The target is YhcF, a DNA-binding transcriptional regulator of the GntR family from Jiangella, or possibly one domain of it.

Target sequence: MTVADEFDPDEDRPGYKLVHLADHLTAKIADGRLSAGARLPSQRDMAAEYRVSTNTIVRALDVLRERGLIVTFRYKGTYVVEDPAPLLEPLDGTEGEESTS

Starting antibody Fv, with each chain numbered sequentially: VH: DVQLQESGPSLVKPSQTLSLTCSVTGDSITYGSWSWIRKFPGNRLEYMGYVFFNGRTYYNPSLKSRISITRDTSKNQYYLDLNSVTTEDTATYYCANFSGTYWGQGTLVTVSA VL: DIVLTQSPATLSVTPGNSVSLSCRASQSIDYNLHWYQQKSHESPRLLIKYADILESGIPSRFRGRGRGTRFRLSINSVETEDFGMYFCQQSYQYRLTFGGGTKLEIK

Predicted starting complex, target first:
Amino acid sequence: MTVADEFDPDEDRPGYKLVHLADHLTAKIADGRLSAGARLPSQRDMAAEYRVSTNTIVRALDVLRERGLIVTFRYKGTYVVEDPAPLLEPLDGTEGEESTS
Amino acid sequence: DVQLQESGPSLVKPSQTLSLTCSVTGDSITYGSWSWIRKFPGNRLEYMGYVFFNGRTYYNPSLKSRISITRDTSKNQYYLDLNSVTTEDTATYYCANFSGTYWGQGTLVTVSA
Amino acid sequence: DIVLTQSPATLSVTPGNSVSLSCRASQSIDYNLHWYQQKSHESPRLLIKYADILESGIPSRFRGRGRGTRFRLSINSVETEDFGMYFCQQSYQYRLTFGGGTKLEIK
């Protein structure tokens, strides 16, 4: 399923804006617009890009960490994990695949 | 506020399946990832596995032939099944979110004939 | 898997004195090390996240430090409620692991 190229912070959607932003970022990781192992833009740059407060960015990144999709290197930035693909697609009616590396 | 609570039997016989439920309130289980953790009598903690936000699972390799973690998003619950238990599976079982900020109270499960 | 080795296994201390607990990782994990306390009959409680960030509600006598492979948890002026088990845990990989724990007990 294709995800919109841009995030609209004013879109009338059910649920919390930070969760919608987290879902948008998750989709960008899944389709490769945010590459495995890549450094995310700064929180300031992300706030400008997505037209939300930096606090909203911080909270959305906390959701991504809770999902297991990013890792933080203090003073170096936040990175997409090296192998996010096993975490991004549910198995159709079967047990999940185990990630081994 | 997010709260987790384990439920299930406290006594299971060897060779049977240990089945536990984690009930989550205060947040949707689809927003984050959720784990099962156990503490052995010698105070060693072990991650058993997780169900991730999208329903995929990870199982500790030491358990992968015996473990299944599933969820029911309509009930906001996730589950542990551990097959073919032995006395070495006696432990306190916890559910927790992936970051470890929220834990259930734990449930002691004894595996005994 | 990333192995976390905690030392000492047991640490005896008189209340009022200060202690430092060690956690060593088998590979660099940057700041992705977290500390938990577990008292008897309680669930684990997150104390320190990302090596040195104090979790909300945790007393300031707890302090974490370290980066890479060597980490320490310090408790300044140990209080009687601080006795129990302490575990380190890494989140560098989504395959999370705990250290073996350090028991902090009264001397």

All structures and binding outcomes here are computer predictions, not measurements.

What happens with heavy-chain F98→N, in CDR-H3? The design is predicted to bind far worse. F98 lies against the target's E66 and G68, where a helix gives way to a loop, and its backbone hydrogen-bonds to E66. With asparagine, the antibody cannot be placed reliably on the target. Asparagine has the same backbone groups, so the likely loss is the ring's broad, nonpolar surface. The starting design remains the template, the best design so far and the one on which each step is made.

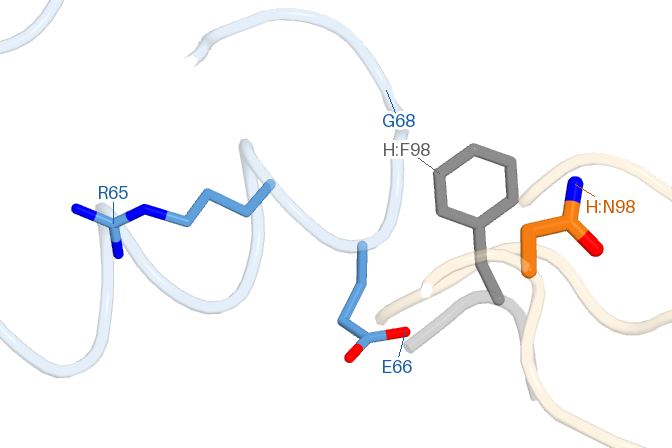
Heavy-chain F98→N beside target R65, E66 and G68, with the old side chain gray, the new one orange and target residues blue. Only one of the repeated predictions is pictured each time, with dashes for its possible hydrogen bonds; the text counts only contacts that most of the models share.

How about light-chain Y94→R, in CDR-L3? Predicted binding hardly changes. Tyrosine rests on target L87, whereas arginine only grazes L87 and D83, forming no salt bridge with the latter. Light-chain D30, N32 and Y50 also lose hydrogen bonds to target T72 or R74. The contacts do not explain why these losses cost so little. The swap is not kept.

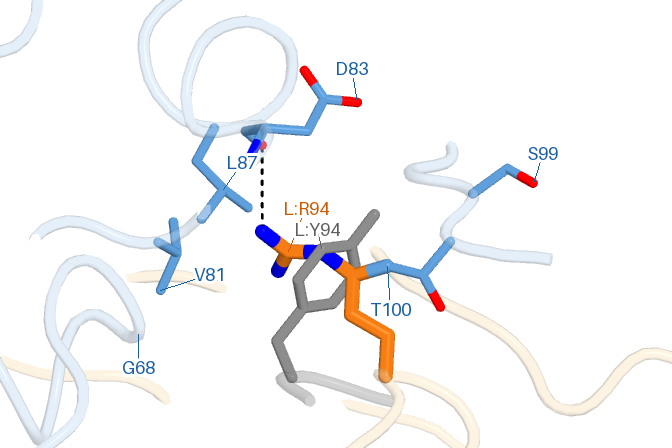
Light-chain Y94→R with target residues including G68, D83 and L87.

What comes of heavy-chain T30→S/T101→I together with light-chain Y31→Q? This design is predicted to bind better. Heavy-chain position 30, in CDR-H1, just brushes target R67 either way, and position 101, in CDR-H3, has no lasting contact. In CDR-L1, glutamine lies against target R74 as tyrosine did. Meanwhile heavy-chain R56 leaves target L87, and light-chain Y50 loses its hydrogen bond to R74. Nothing here accounts for the gain, and no single swap can claim it. All three enter the template.

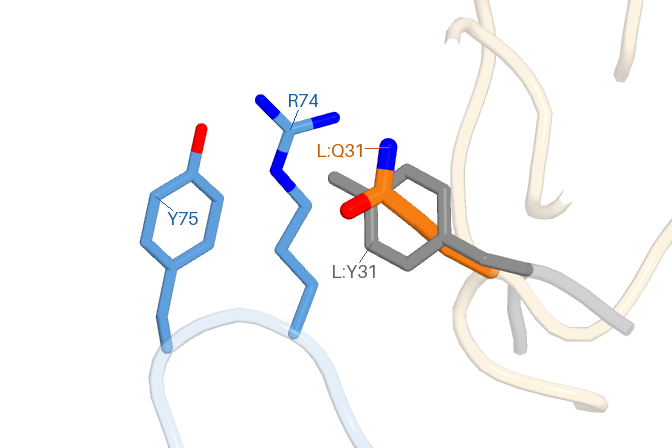
Light-chain Y31→Q next to target R74 and Y75.

What does light-chain L96→S do in CDR-L3? The prediction is for better binding. Neither residue holds a steady contact with the target, yet the pose moves. Light-chain Q31 takes over from D30 against target F73, light-chain Y50 settles on target V71, and light-chain D52 trades its salt bridge with target R74 for a backbone hydrogen bond. The smaller, polar residue probably acts indirectly, letting the light chain sit differently along this strand of the target. S96 joins the template.

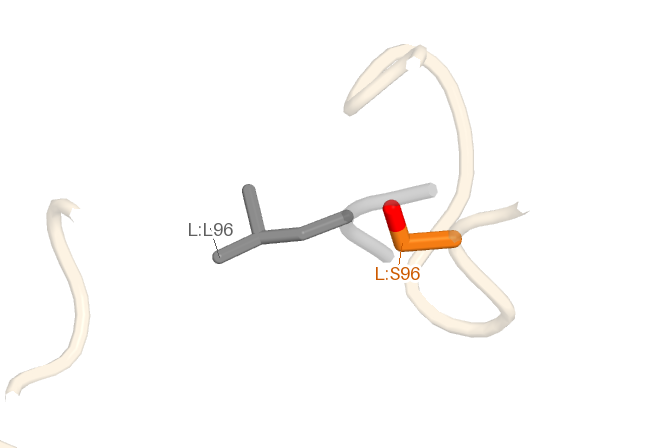
Light-chain L96→S, with no target residue near enough to be drawn.

Where does heavy-chain R56→G with light-chain Q31→I/Y94→F lead? To a design predicted to bind much worse. In CDR-H2, R56 lies along target P86 and E89, while glycine scarcely reaches P86. Light-chain Y94 now hydrogen-bonds to the backbone of target D83 and A85. Phenylalanine, lacking the hydroxyl, loses those bonds and rests on L87. Isoleucine at light-chain 31 touches target R74 instead of F73, and the shifted pose undoes the new contacts from the previous step. Any of these could matter, and the template takes none of the swaps.

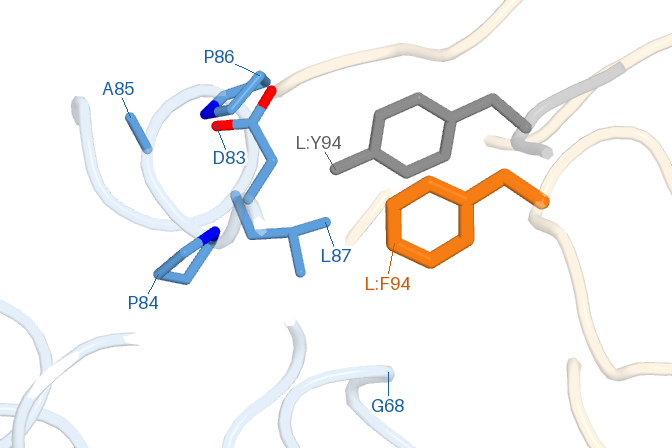
Light-chain Y94→F near target G68 and the stretch from D83 to L87.

And heavy-chain N54→Y, in CDR-H2? Predicted binding falls sharply. Asparagine hydrogen-bonds to the backbone of target P86, while tyrosine spreads over L88, E89 and P90. The pose shifts, moving heavy-chain F52 from target P86 to L87 and heavy-chain F53 from L87 to L88. The added surface apparently cannot make up for a small polar residue that keeps this loop aligned. N54 stays.

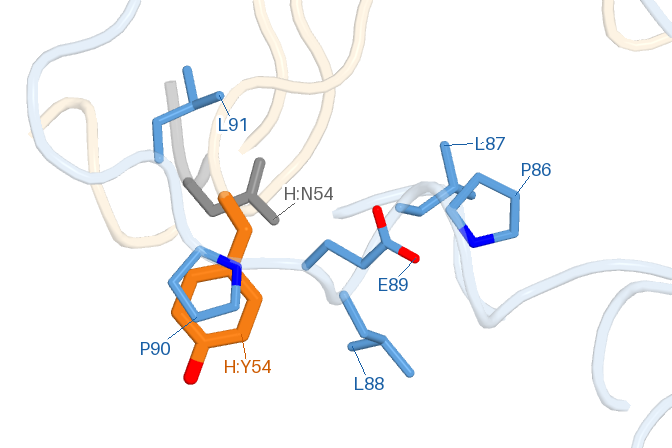
Heavy-chain N54→Y along target residues P86 to L91.

What if the swap is heavy-chain R56→Y? The result is predicted to bind worse. Tyrosine lies against the same target P86 and E89, so the contacts alone do not explain the drop. Arginine's flexibility and positive charge may suit the surroundings of acidic E89 better than a rigid, neutral ring, although no salt bridge is seen. The template keeps R56.

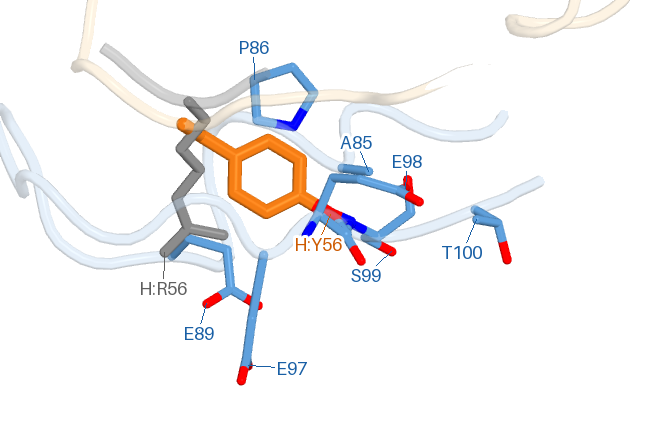
Heavy-chain R56→Y with target residues including A85, P86 and E89.

How does heavy-chain N54→V fare? It is predicted to bind far worse. Valine touches the target from L87 to P90, but its side chain cannot hydrogen-bond. The pose moves: heavy-chain R56 picks up a bond to the target's P86 backbone, while heavy-chain F52 again slides from P86 to L87. Valine is close to asparagine in size, so bulk alone is unlikely to be the trouble. With both valine and tyrosine, extra packing seems a poor exchange for asparagine's own hydrogen bond. The template is unchanged.

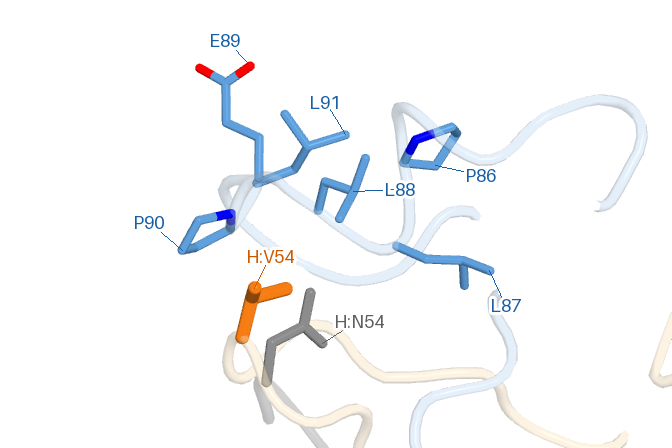
Heavy-chain N54→V beside the target segment from P86 to L91.

What follows from heavy-chain F52→Y/N54→S plus light-chain N32→S? Binding is predicted to be worse. In a shifted pose, heavy-chain Y52 rests on target L87 instead of P86, and S54 bonds to the backbone of L87 instead of P86. Light-chain N32, in CDR-L1, only skims target V71 and F73, and serine makes no steady contact. The drop is milder than with tyrosine or valine at 54, which fits a preference for a small hydrogen-bonding residue, though the other swaps prevent a clean comparison. All three are dropped.

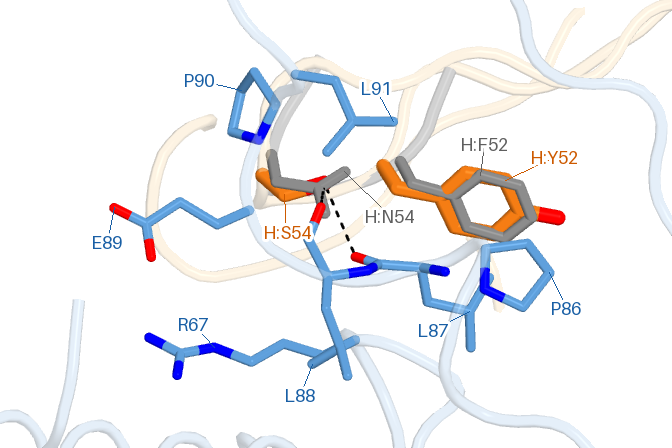
Heavy-chain N54→S/F52→Y with target R67 and residues P86 to L91.

What about heavy-chain F98→E? Much worse binding is predicted, and no dependable pose emerges. Glutamate removes the ring that covers target E66 and G68, and it would bring a negative charge close to E66. Repulsion may contribute, but neutral asparagine also loses the pose, which points to the missing ring as the shared cause. F98 stays in the template.

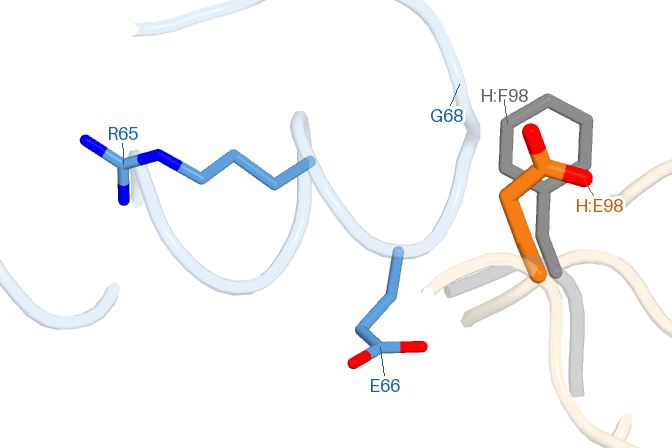
Heavy-chain F98→E near target R65, E66 and G68.

How does heavy-chain F98→H compare with the template? It too is predicted to bind far worse. Histidine keeps the backbone hydrogen bond to target E66 and still lies on E66 and G68. Yet the pose shifts, and contacts elsewhere give way: heavy-chain N54 with target P86, light-chain D52's packing on target R74, and light-chain Y94's on target A85. A smaller, more polar ring appears to reach the same residues without seating the antibody in the same way. The swap is set aside.

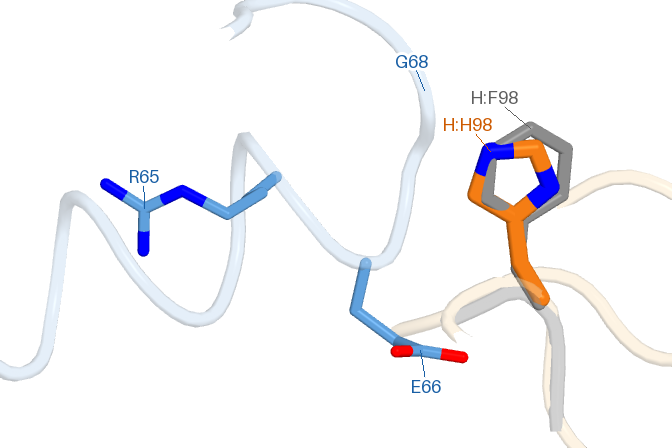
Heavy-chain F98→H against target R65, E66 and G68.

What is the effect of heavy-chain G32→K, in CDR-H1? The design is predicted to bind better. Glycine hardly meets target E66 and R67, whereas lysine lies along E66. Next door, heavy-chain Y31 gains contact with target V63, while heavy-chain N97 stops packing against E66. Lysine plausibly fills spare room beside the helix and brings a complementary charge toward the glutamate, though no salt bridge appears. K32 goes into the template.

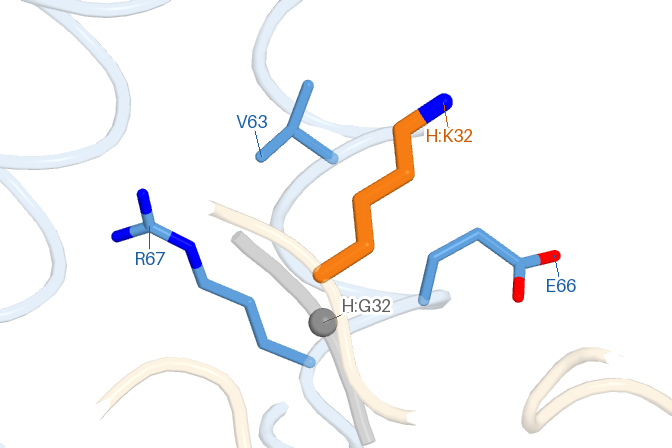
Heavy-chain G32→K beside target V63, E66 and R67.

What happens with heavy-chain S33→G/F52→N/F53→Y? The design is predicted to bind about as well as the template. Glycine, in CDR-H1, preserves the backbone-to-backbone bond with target E66 but loses serine's contacts with R67. N52 leaves target P86 and takes up packing and hydrogen bonding at R67. Where F53 spans target T26, R67, L69 and L87, tyrosine touches only R67. The pose shifts, and light-chain Y50 leaves target V71 and F73. New contacts around R67 may offset the losses, but the swaps cannot be judged separately. The template stands.

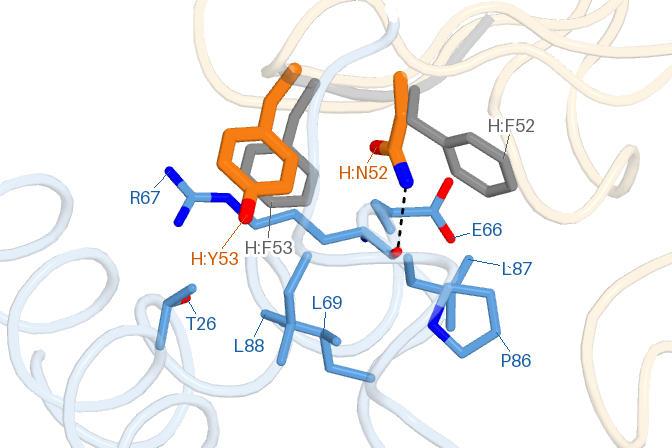
Heavy-chain F53→Y/F52→N with target residues including T26, R67, L69, P86 and L87.

And if the swap is heavy-chain F98→A? Predicted binding drops steeply, with no trustworthy pose. Alanine is nonpolar, but its methyl group is probably too small to cover target E66 and G68. Taken with asparagine, glutamate and histidine, this suggests that the site needs both phenylalanine's size and its nonpolar face. F98 is retained.

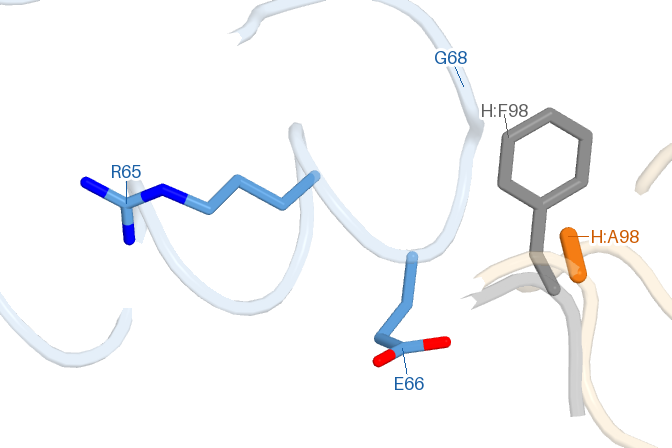
Heavy-chain F98→A, laid onto the earlier design's pose, with target R65, E66 and G68.

What results from heavy-chain K32→L/I101→F with light-chain D52→F? The combination is predicted to bind worse. Leucine rests on target V63 instead of E66, and heavy-chain position 101 only grazes E66 with either side chain. In CDR-L2, phenylalanine still lies on target R74, but the backbone hydrogen bond is gone. As the pose shifts, light-chain Y50 loses target V71 and F73. Removing charges that complement E66 and R74 is a plausible cause, though no swap is isolated. None is carried forward.

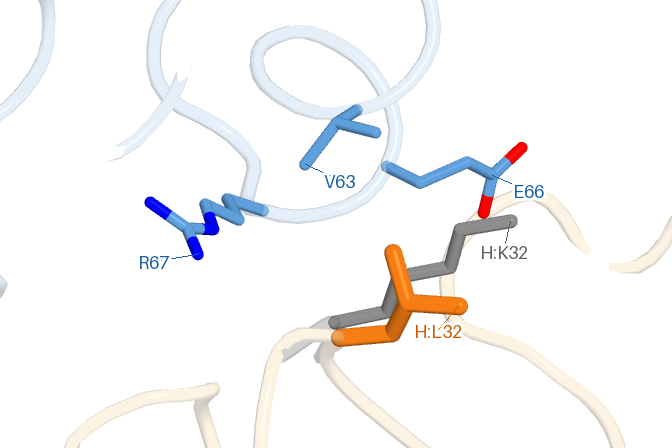
Heavy-chain K32→L near target V63, E66 and R67.

What does heavy-chain Y31→W bring to CDR-H1? It brings a large fall in predicted binding. Tyrosine lies on target V19 and V63, and its backbone bonds to R67. Tryptophan keeps that bond and the V19 contact and reaches target Y16, leaving V63 to heavy-chain K32. Such modest changes do not explain the size of the fall, though the larger ring may fit poorly against these helices. Y31 stays.

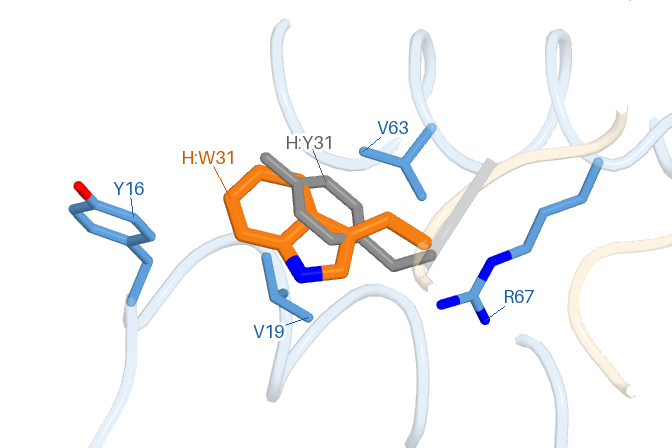
Heavy-chain Y31→W among target Y16, V19, V63 and R67.

How about heavy-chain Y31→D? Predicted binding is essentially level. Aspartate gives up the contacts with target V19 and V63, but keeps the backbone bond to R67 and adds a salt bridge to it. Heavy-chain K32 again reaches V63. The charge pair seems to compensate for the lost packing, so a ring is not essential here. The template keeps tyrosine.

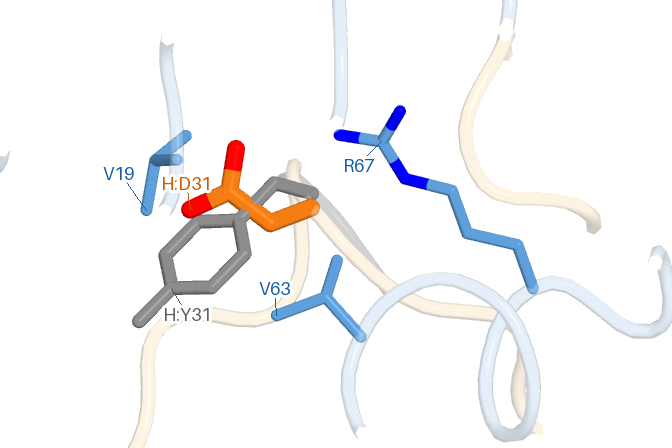
Heavy-chain Y31→D with target V19, V63 and R67.

The best design overall carries heavy-chain T30→S/G32→K/T101→I and light-chain Y31→Q/L96→S. It is predicted to bind far better than the starting antibody, with a confidently modelled interface.

Final sequence: VH: DVQLQESGPSLVKPSQTLSLTCSVTGDSISYKSWSWIRKFPGNRLEYMGYVFFNGRTYYNPSLKSRISITRDTSKNQYYLDLNSVTTEDTATYYCANFSGIYWGQGTLVTVSA VL: DIVLTQSPATLSVTPGNSVSLSCRASQSIDQNLHWYQQKSHESPRLLIKYADILESGIPSRFRGRGRGTRFRLSINSVETEDFGMYFCQQSYQYRSTFGGGTKLEIK

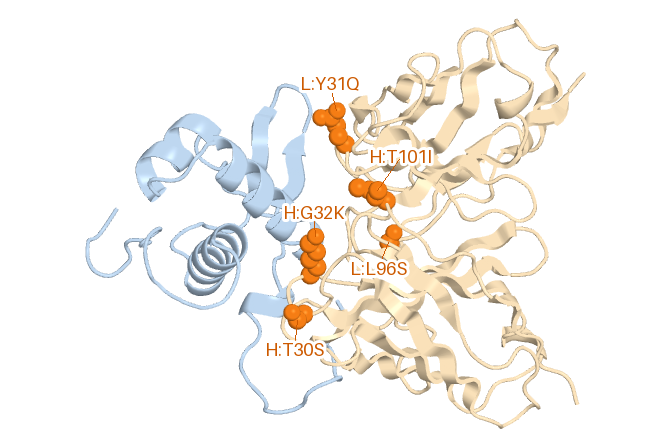
The final complex, with the target pale blue, the antibody pale orange and side chains that differ from the start shown as orange spheres.

So what does this target want? The predictions favor a firm hold on the helix end at target E66, R67 and G68. That means phenylalanine at heavy-chain 98, lysine rather than glycine at 32, and hydrogen bonds from heavy-chain S33, N97 and S99. Heavy-chain 31 can use either tyrosine against target V19 and V63 or aspartate paired with R67.

Around target P86, the predictions favor a small, polar asparagine at heavy-chain 54, even though it has no steady contact in the final model, and arginine at 56. Heavy-chain F52 and F53 and light-chain Y94 add aromatic contacts, although variants replacing them can hold level. Along target V71, F73 and R74, the favored arrangement uses light-chain Q31, Y50, D52 and I53, apparently helped from a distance by a small serine at light-chain 96.

The predictions argue against smaller or more polar residues at heavy-chain 98, tyrosine or valine at 54, tyrosine at 56 and tryptophan at 31. Touching more of this target does not by itself improve predicted binding.